Student: A lone tryptophan sits near the acidic end of our target, a YlxR domain-containing protein from Spiroplasma. How does the starting nanobody meet that region?

Target: MVNKQIILRKDVASNKMYPKQEMIRIVKNNEGQIFIDLSKKANGRGAYLKPDPQAVEKIKKTRALERCLKVKITPEIYDLILKEINDNWD

Starting binder: QVKLEESGGGSVQAGGSLRLSCAASGHFGSDPRMGWFRQVPGKEREGVARIRLDVGFLWYADSVRDRFTISQDNAKNTVYLQMNSLKLEDTAIYYCTLKQRDPYDPSKFISVWGQGTQVTVSS

A model of the two together, with the target as the first chain:
Amino acid sequence: MVNKQIILRKDVASNKMYPKQEMIRIVKNNEGQIFIDLSKKANGRGAYLKPDPQAVEKIKKTRALERCLKVKITPEIYDLILKEINDNWD
Amino acid sequence: QVKLEESGGGSVQAGGSLRLSCAASGHFGSDPRMGWFRQVPGKEREGVARIRLDVGFLWYADSVRDRFTISQDNAKNTVYLQMNSLKLEDTAIYYCTLKQRDPYDPSKFISVWGQGTQVTVSS
Repeated sequence: MVNKQIILRKDVASNKMYPKQEMIRIVKNNEGQIFIDLSKKANGRGAYLKPDPQAVEKIKKTRALERCLKVKITPEIYDLILKEINDNWD
Repeated sequence: QVKLEESGGGSVQAGGSLRLSCAASGHFGSDPRMGWFRQVPGKEREGVARIRLDVGFLWYADSVRDRFTISQDNAKNTVYLQMNSLKLEDTAIYYCTLKQRDPYDPSKFISVWGQGTQVTVSS
């Protein structure tokens, strides 16, 4: 018995729904740390982002990630997200 | 060194299905991604689907989304591409690829390519 569940989440850049296995999860944990959660199992408030090369510029302009995580997002965090996108798709 | 063994290509009528397999063996690095590119002779290669093996992260080209499914077996050494609802434009040579961090320099990625498998879709 194999269950294939396709779980959709909203991409914070486009507001469209995609399978979560196709997206990066950014999490703010209970200790206030913000990181990229590749396992998608970390506890905390999470946001999903389709790893489009233009995604980081979009979420900077819209402040979508800050609203979703309820925290100011530093340039260092945006740089980490951009690096993850580039490392995945080159 | 890593070797890729490909299988599963062939000919099928439009609307049909094929399943490609790619088995990896040898000296693995870390953070491996496996998947397929395809190439029509005279044109540039294009990515088709990829899976990041350790975490199960998936990617699909828009042209194959909802028709193709990439998956891995429990041993993590073999990946499969289920190709459904095949179209004439899916005809190409399909190359299995592995991209991983170099085991001798983990700051760098290296890529290995299979020999290629012909997929032909006819009307």

Tutor: All structures and binding changes here are computed, not measured. Binder Trp59 rests against that tryptophan, Trp89. Binder Arg33 and Arg50 hydrogen-bond to the target's backbone nearby, while binder Arg52, Arg65 and Lys99 form salt bridges with target Glu84, Glu22 and Asp90, respectively. Binder Phe57 covers target Gln21 through Ile24.

Student: Does the p.Gly56Tyr + p.Lys99Arg variant bind more tightly than the starting design?

Tutor: Yes, it is predicted to, and it becomes the current lead. In CDR2, Tyr56 only grazes target Gln21, as glycine does. In CDR3, Arg99 trades lysine's salt bridge for a hydrogen bond to target Asp87's backbone and lies against target Trp89 and Asp90. Binder Trp59 and Tyr60 also gain hydrogen bonds. Since the mutations come together, neither earns the credit alone.

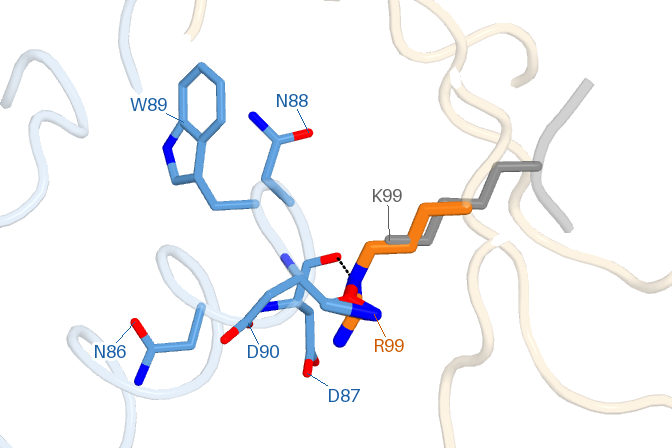
Binder p.Lys99Arg, with the old side chain gray, the new one orange and target Asn86 through Asp90 blue. Dashes in these pictures mark polar contacts in a single prediction; the description keeps to bonds found in a majority of the models.

Student: What's the effect of p.Arg33Ser on binding?

Tutor: Strongly negative in the prediction, so Arg33 stays. This CDR1 arginine leans on target Asp87 and hydrogen-bonds to its backbone. Serine is probably too short to do that, but the variant has no reliable modelled pose from which to read contacts.

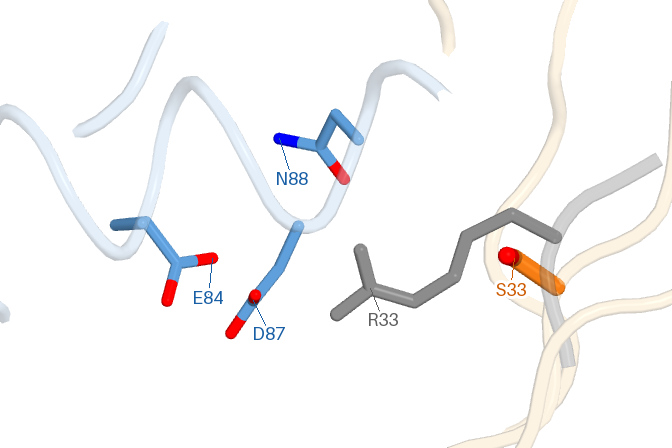
Binder p.Arg33Ser with target Glu84, Asp87 and Asn88.

Student: How would p.Ser111Phe change the interaction?

Tutor: It is expected to weaken it, and is dropped. Ser111 in CDR3 brushes target Asp90, whereas phenylalanine finds no lasting partner. Contacts shift elsewhere: binder Trp59 and Tyr60 lose their hydrogen bonds, and binder Asp31 approaches the like-charged target Asp87. A bulky nonpolar ring may suit this acidic region poorly.

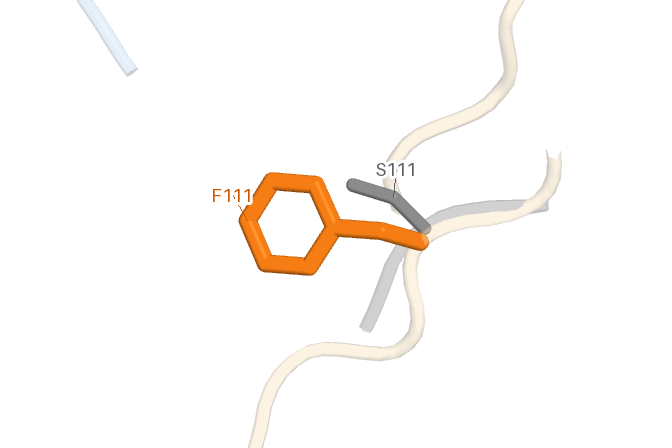
Binder p.Ser111Phe, with the old binder laid onto the new pose and no target residue close enough to draw.

Student: Is binding lost with p.Tyr56Glu?

Tutor: No, predicted binding is preserved, and the current lead stands. Glutamate makes fuller contact with target Gln21 than tyrosine does, while binder Phe57 loses touch with target Ile24. Those small changes may cancel.

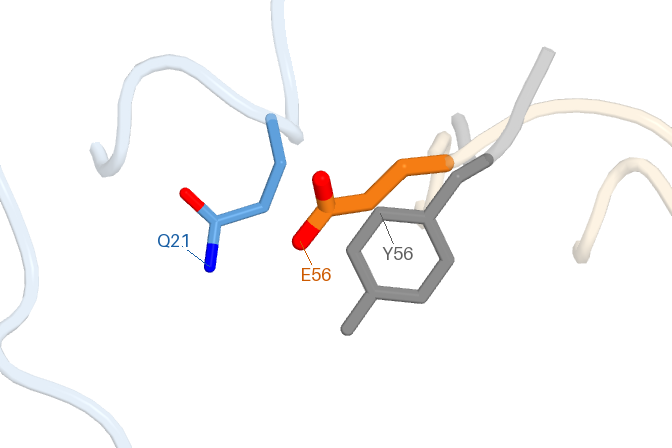
Binder p.Tyr56Glu beside target Gln21.

Student: Does p.Phe57Leu bind more tightly than the current lead?

Tutor: Yes, as modelled, and it is carried forward. This CDR2 leucine keeps the ring's contacts with target Glu22 and Met23 but gives up Ile24 and Pro51. Lost contacts don't explain a gain, though a smaller hydrophobic side chain may fit more comfortably.

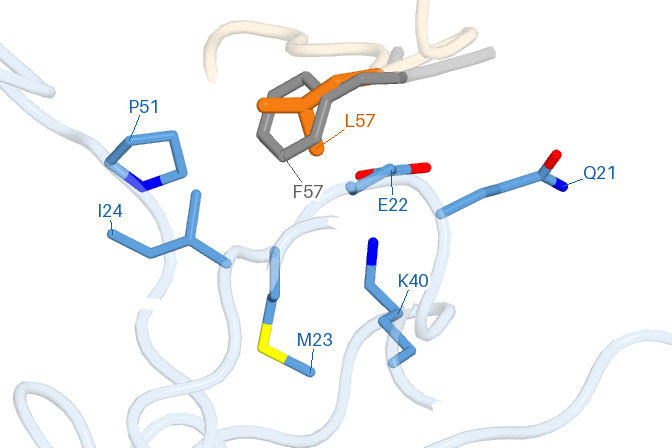
Binder p.Phe57Leu with target Gln21 through Ile24, Lys40 and Pro51.

Student: What does p.Arg52His do to predicted binding?

Tutor: Weakens it, so Arg52 remains. This CDR2 arginine forms a salt bridge with Glu84 on a target helix. Histidine, shorter and mostly uncharged, merely skims target Asn88. A new salt bridge between binder Arg99 and target Asp90 apparently cannot compensate.

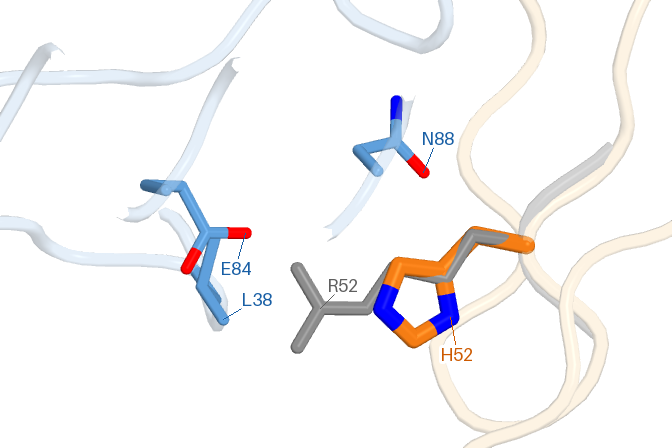
Binder p.Arg52His with target Leu38, Glu84 and Asn88.

Student: How would p.Arg52Ile alter the interaction?

Tutor: It would weaken it greatly, by the prediction, and is discarded. Isoleucine sits against target Asn88 but cannot pair with Glu84. Binder Arg33 takes over that glutamate and abandons target Asp87. Both replacements suggest that position 52 needs a long, positive side chain.

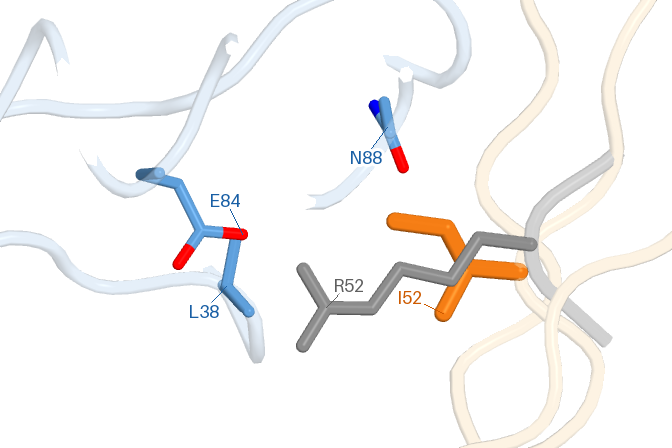
Binder p.Arg52Ile with target Leu38, Glu84 and Asn88.

Student: Does p.Ser111Thr cost any binding?

Tutor: No, computed binding is about the same, so the current lead keeps serine. Threonine turns a glancing contact with target Asp90 into packing and a hydrogen bond. However, binder Arg50 loses contact with target Trp89, and binder Arg65 nears the positive target Lys50, perhaps offsetting the benefit.

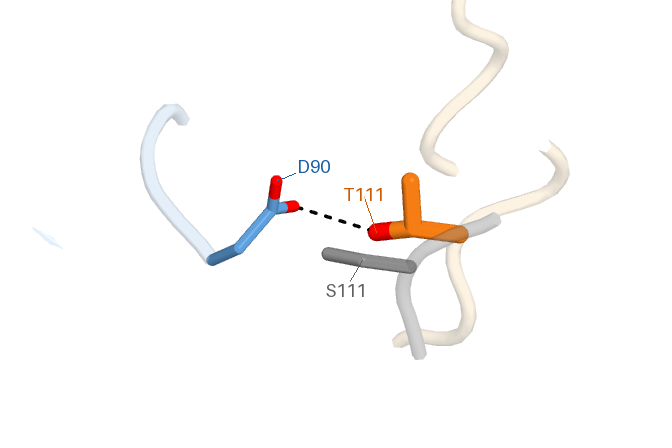
Binder p.Ser111Thr beside target Asp90.

Student: Does the p.Arg33His variant hold the target more tightly?

Tutor: No, less tightly in the prediction, so arginine is retained. Both residues hydrogen-bond to target Asn88, but histidine loses the packing and backbone hydrogen bond at target Asp87. Arginine's reach seems to matter.

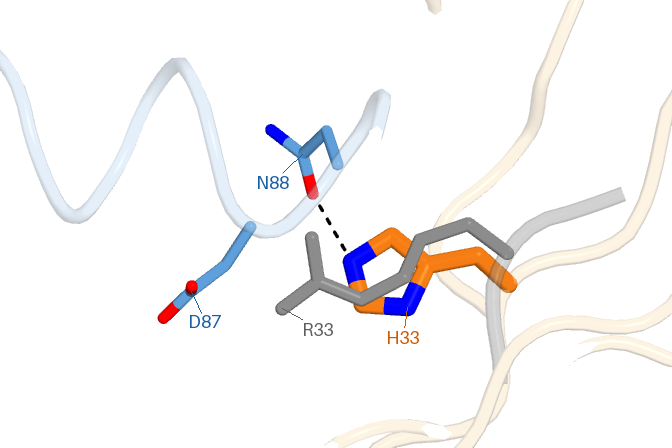
Binder p.Arg33His with target Asp87 and Asn88.

Student: What's the effect of p.Ser111Arg?

Tutor: Positive for predicted binding, making this the current lead. Where serine hardly reaches target Asp90, arginine forms a salt bridge. Binder Arg101 also pairs with target Asp87, although binder Arg33 and Phe37 shed some contacts. Better charge matching with the target's acidic end plausibly outweighs those losses.

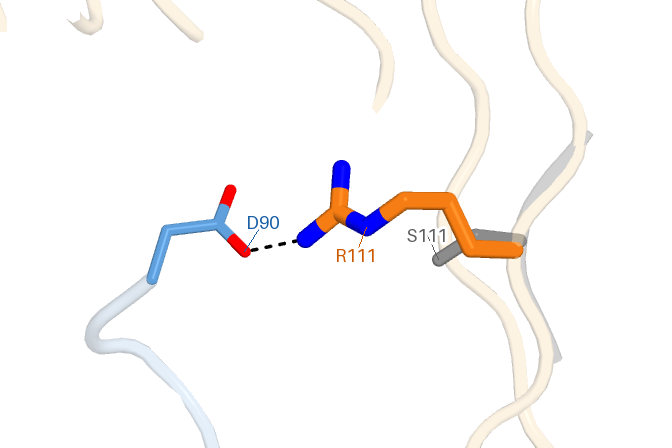
Binder p.Ser111Arg beside target Asp90, with the old binder laid onto the new pose.

Student: How would p.Tyr56Trp + p.Leu58Val change things?

Tutor: The pair would weaken the modelled interaction, and neither is kept. Tryptophan lies against target Gln21 just as tyrosine does. Val58, also in CDR2, preserves leucine's packing and backbone-to-backbone hydrogen bond with that glutamine, and adds contact with target Glu22. These contacts don't explain the decline, and this round cannot separate the mutations.

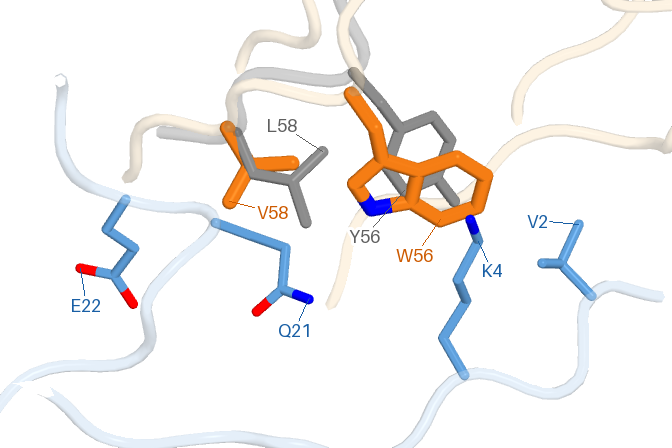
Binder p.Tyr56Trp + p.Leu58Val with target Val2, Lys4, Gln21 and Glu22.

Student: Is binding lost with p.Tyr56Gly?

Tutor: No, a gain is predicted, and the current lead returns to its original glycine. Tyrosine's packing against target Gln21 shrinks to a light touch, so the benefit may lie in glycine's backbone freedom. This hints that Arg99 drives the first round's gain, though the binder has changed since then.

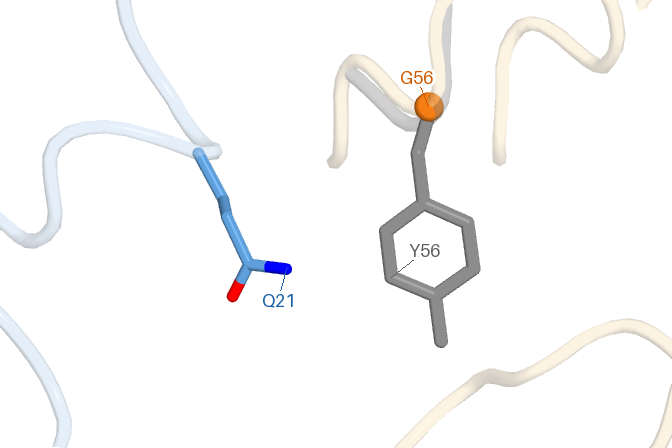
Binder p.Tyr56Gly beside target Gln21.

Student: Does p.Arg33Tyr give tighter binding than the current lead?

Tutor: No, computed binding is weaker, and Arg33 stays. Tyrosine touches and hydrogen-bonds to target Asp90 instead of the backbone of target Asp87. As with histidine, another polar contact seems a poor substitute for that backbone bond.

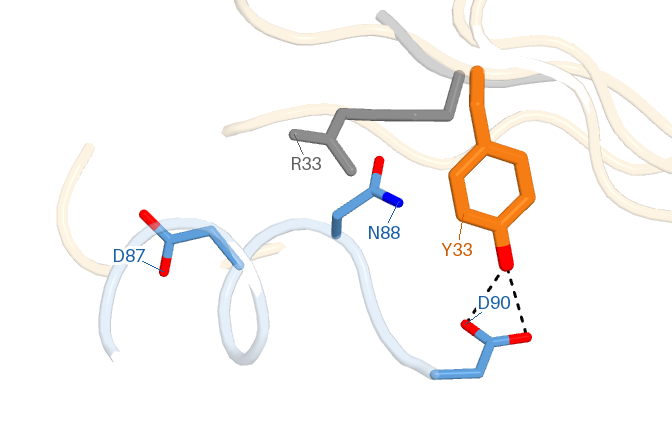
Binder p.Arg33Tyr with target Asp87, Asn88 and Asp90.

Student: What effect does p.Arg52Asn + p.Arg99Lys have?

Tutor: A strongly negative one on predicted binding, so both arginines remain. Asn52 hydrogen-bonds to target Asn88 in place of the Glu84 salt bridge. Lys99 still reaches the target backbone at Asp87 and adds Asn86, but binder Arg101 loses its bridge to target Asp87. The result fits the earlier losses at position 52, although lysine may contribute.

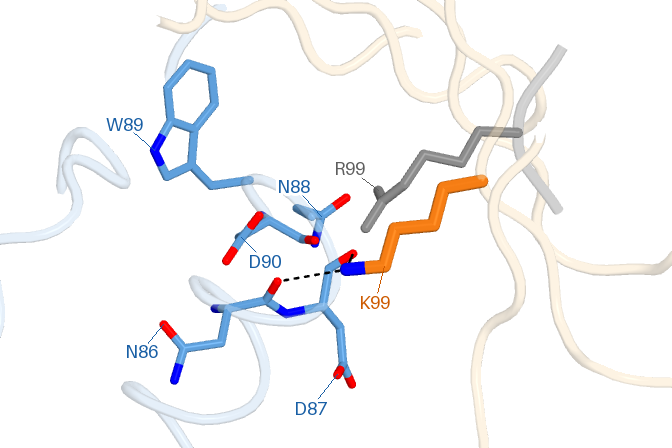
Binder p.Arg99Lys with target Asn86 through Asp90.

Student: How would p.Leu57Phe affect the interaction now?

Tutor: It is expected to weaken it sharply, so leucine stays. Leucine here nestles against target Glu22, Met23 and Ile24. Phenylalanine touches those plus target Gln21, Pro51 and Asn88, yet fares worse, matching the earlier comparison. The ring may crowd this patch, and touching more residues need not mean fitting better.

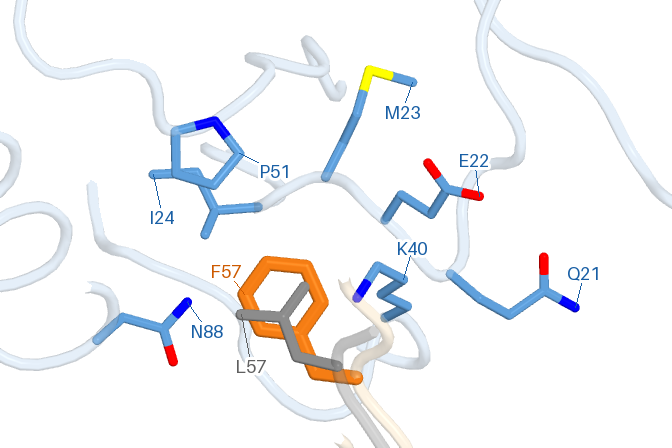
Binder p.Leu57Phe with target Gln21 through Ile24, Lys40, Pro51 and Asn88.

Student: Is binding lost with p.Leu57Val?

Tutor: Yes, modelled binding declines steeply, and valine is rejected. Leucine's packing gives way to faint contacts with target Gln21, Met23, Lys40 and Asn88. Valine is shorter and branches nearer the backbone, so it probably underfills a space that phenylalanine overfills.

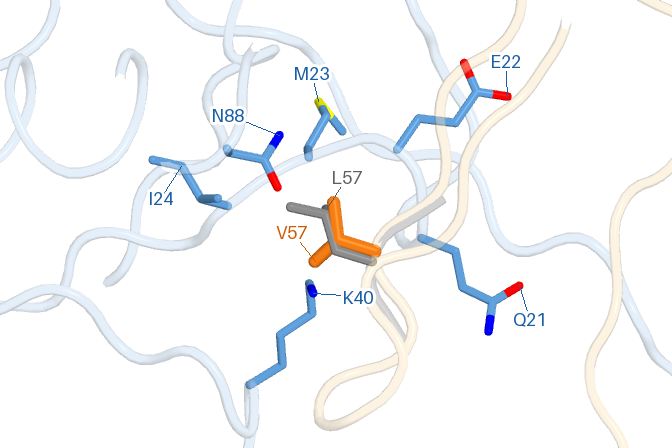
Binder p.Leu57Val with target Gln21 through Ile24, Lys40 and Asn88.

Student: Does the p.Arg50Ala variant bind more tightly?

Tutor: No, it is predicted to bind less tightly, leaving the current lead unchanged. Arg50 in CDR2 hydrogen-bonds to target Asn88's backbone and rests against target Asp90, while alanine makes no consistent contact. Binder Arg52 gains a hydrogen bond to target Asn88, apparently too little to make up the loss.

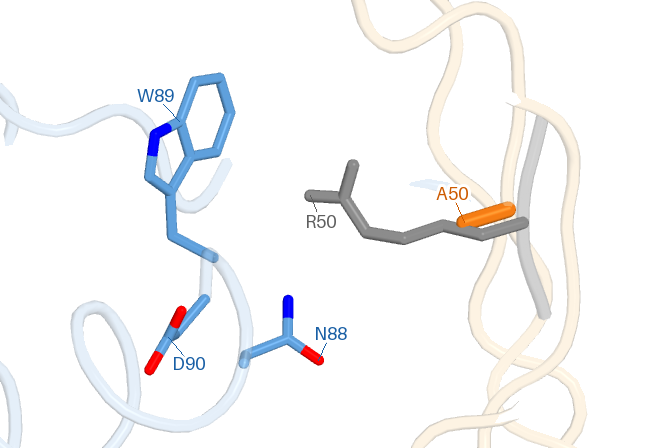
Binder p.Arg50Ala with target Asn88, Trp89 and Asp90.

Student: Which design comes out best overall?

Tutor: The one carrying p.Phe57Leu + p.Lys99Arg + p.Ser111Arg. Its predicted binding is far better than the starting design's, and its interface is modelled with confidence.

Final binder: QVKLEESGGGSVQAGGSLRLSCAASGHFGSDPRMGWFRQVPGKEREGVARIRLDVGLLWYADSVRDRFTISQDNAKNTVYLQMNSLKLEDTAIYYCTLRQRDPYDPSKFIRVWGQGTQVTVSS

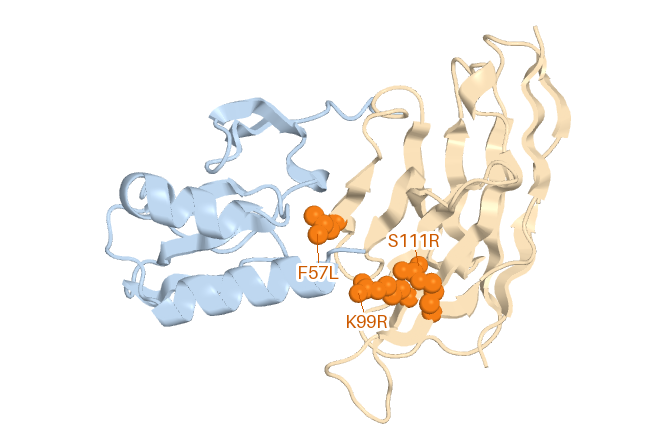
The final complex, with the target pale blue, the binder pale orange and side chains that differ from the start as orange spheres.

Student: So what does this target want from a binder?

Tutor: The predictions favor long, positive side chains around its acidic end. Binder Arg52 pairs with target Glu84 and binder Arg111 with target Asp90, while binder Arg33, Arg50 and Arg99 hydrogen-bond to the target backbone at Asp87 and Asn88. Single mutations support all of these except Arg99.

At the patch spanning target Gln21 to Ile24, they favor a medium-sized hydrophobic residue, leucine, at binder position 57, with glycine at 56. Binder Leu58's backbone bond and the salt bridges from binder Arg65 and Arg101 also feature, though their individual worth is untested.

They disfavor replacing the binder's arginines at 33, 50 or 52, putting phenylalanine or valine at 57, and placing aromatic rings at 56 or 111. Charge, reach and fit appear to count for more than extra contacts.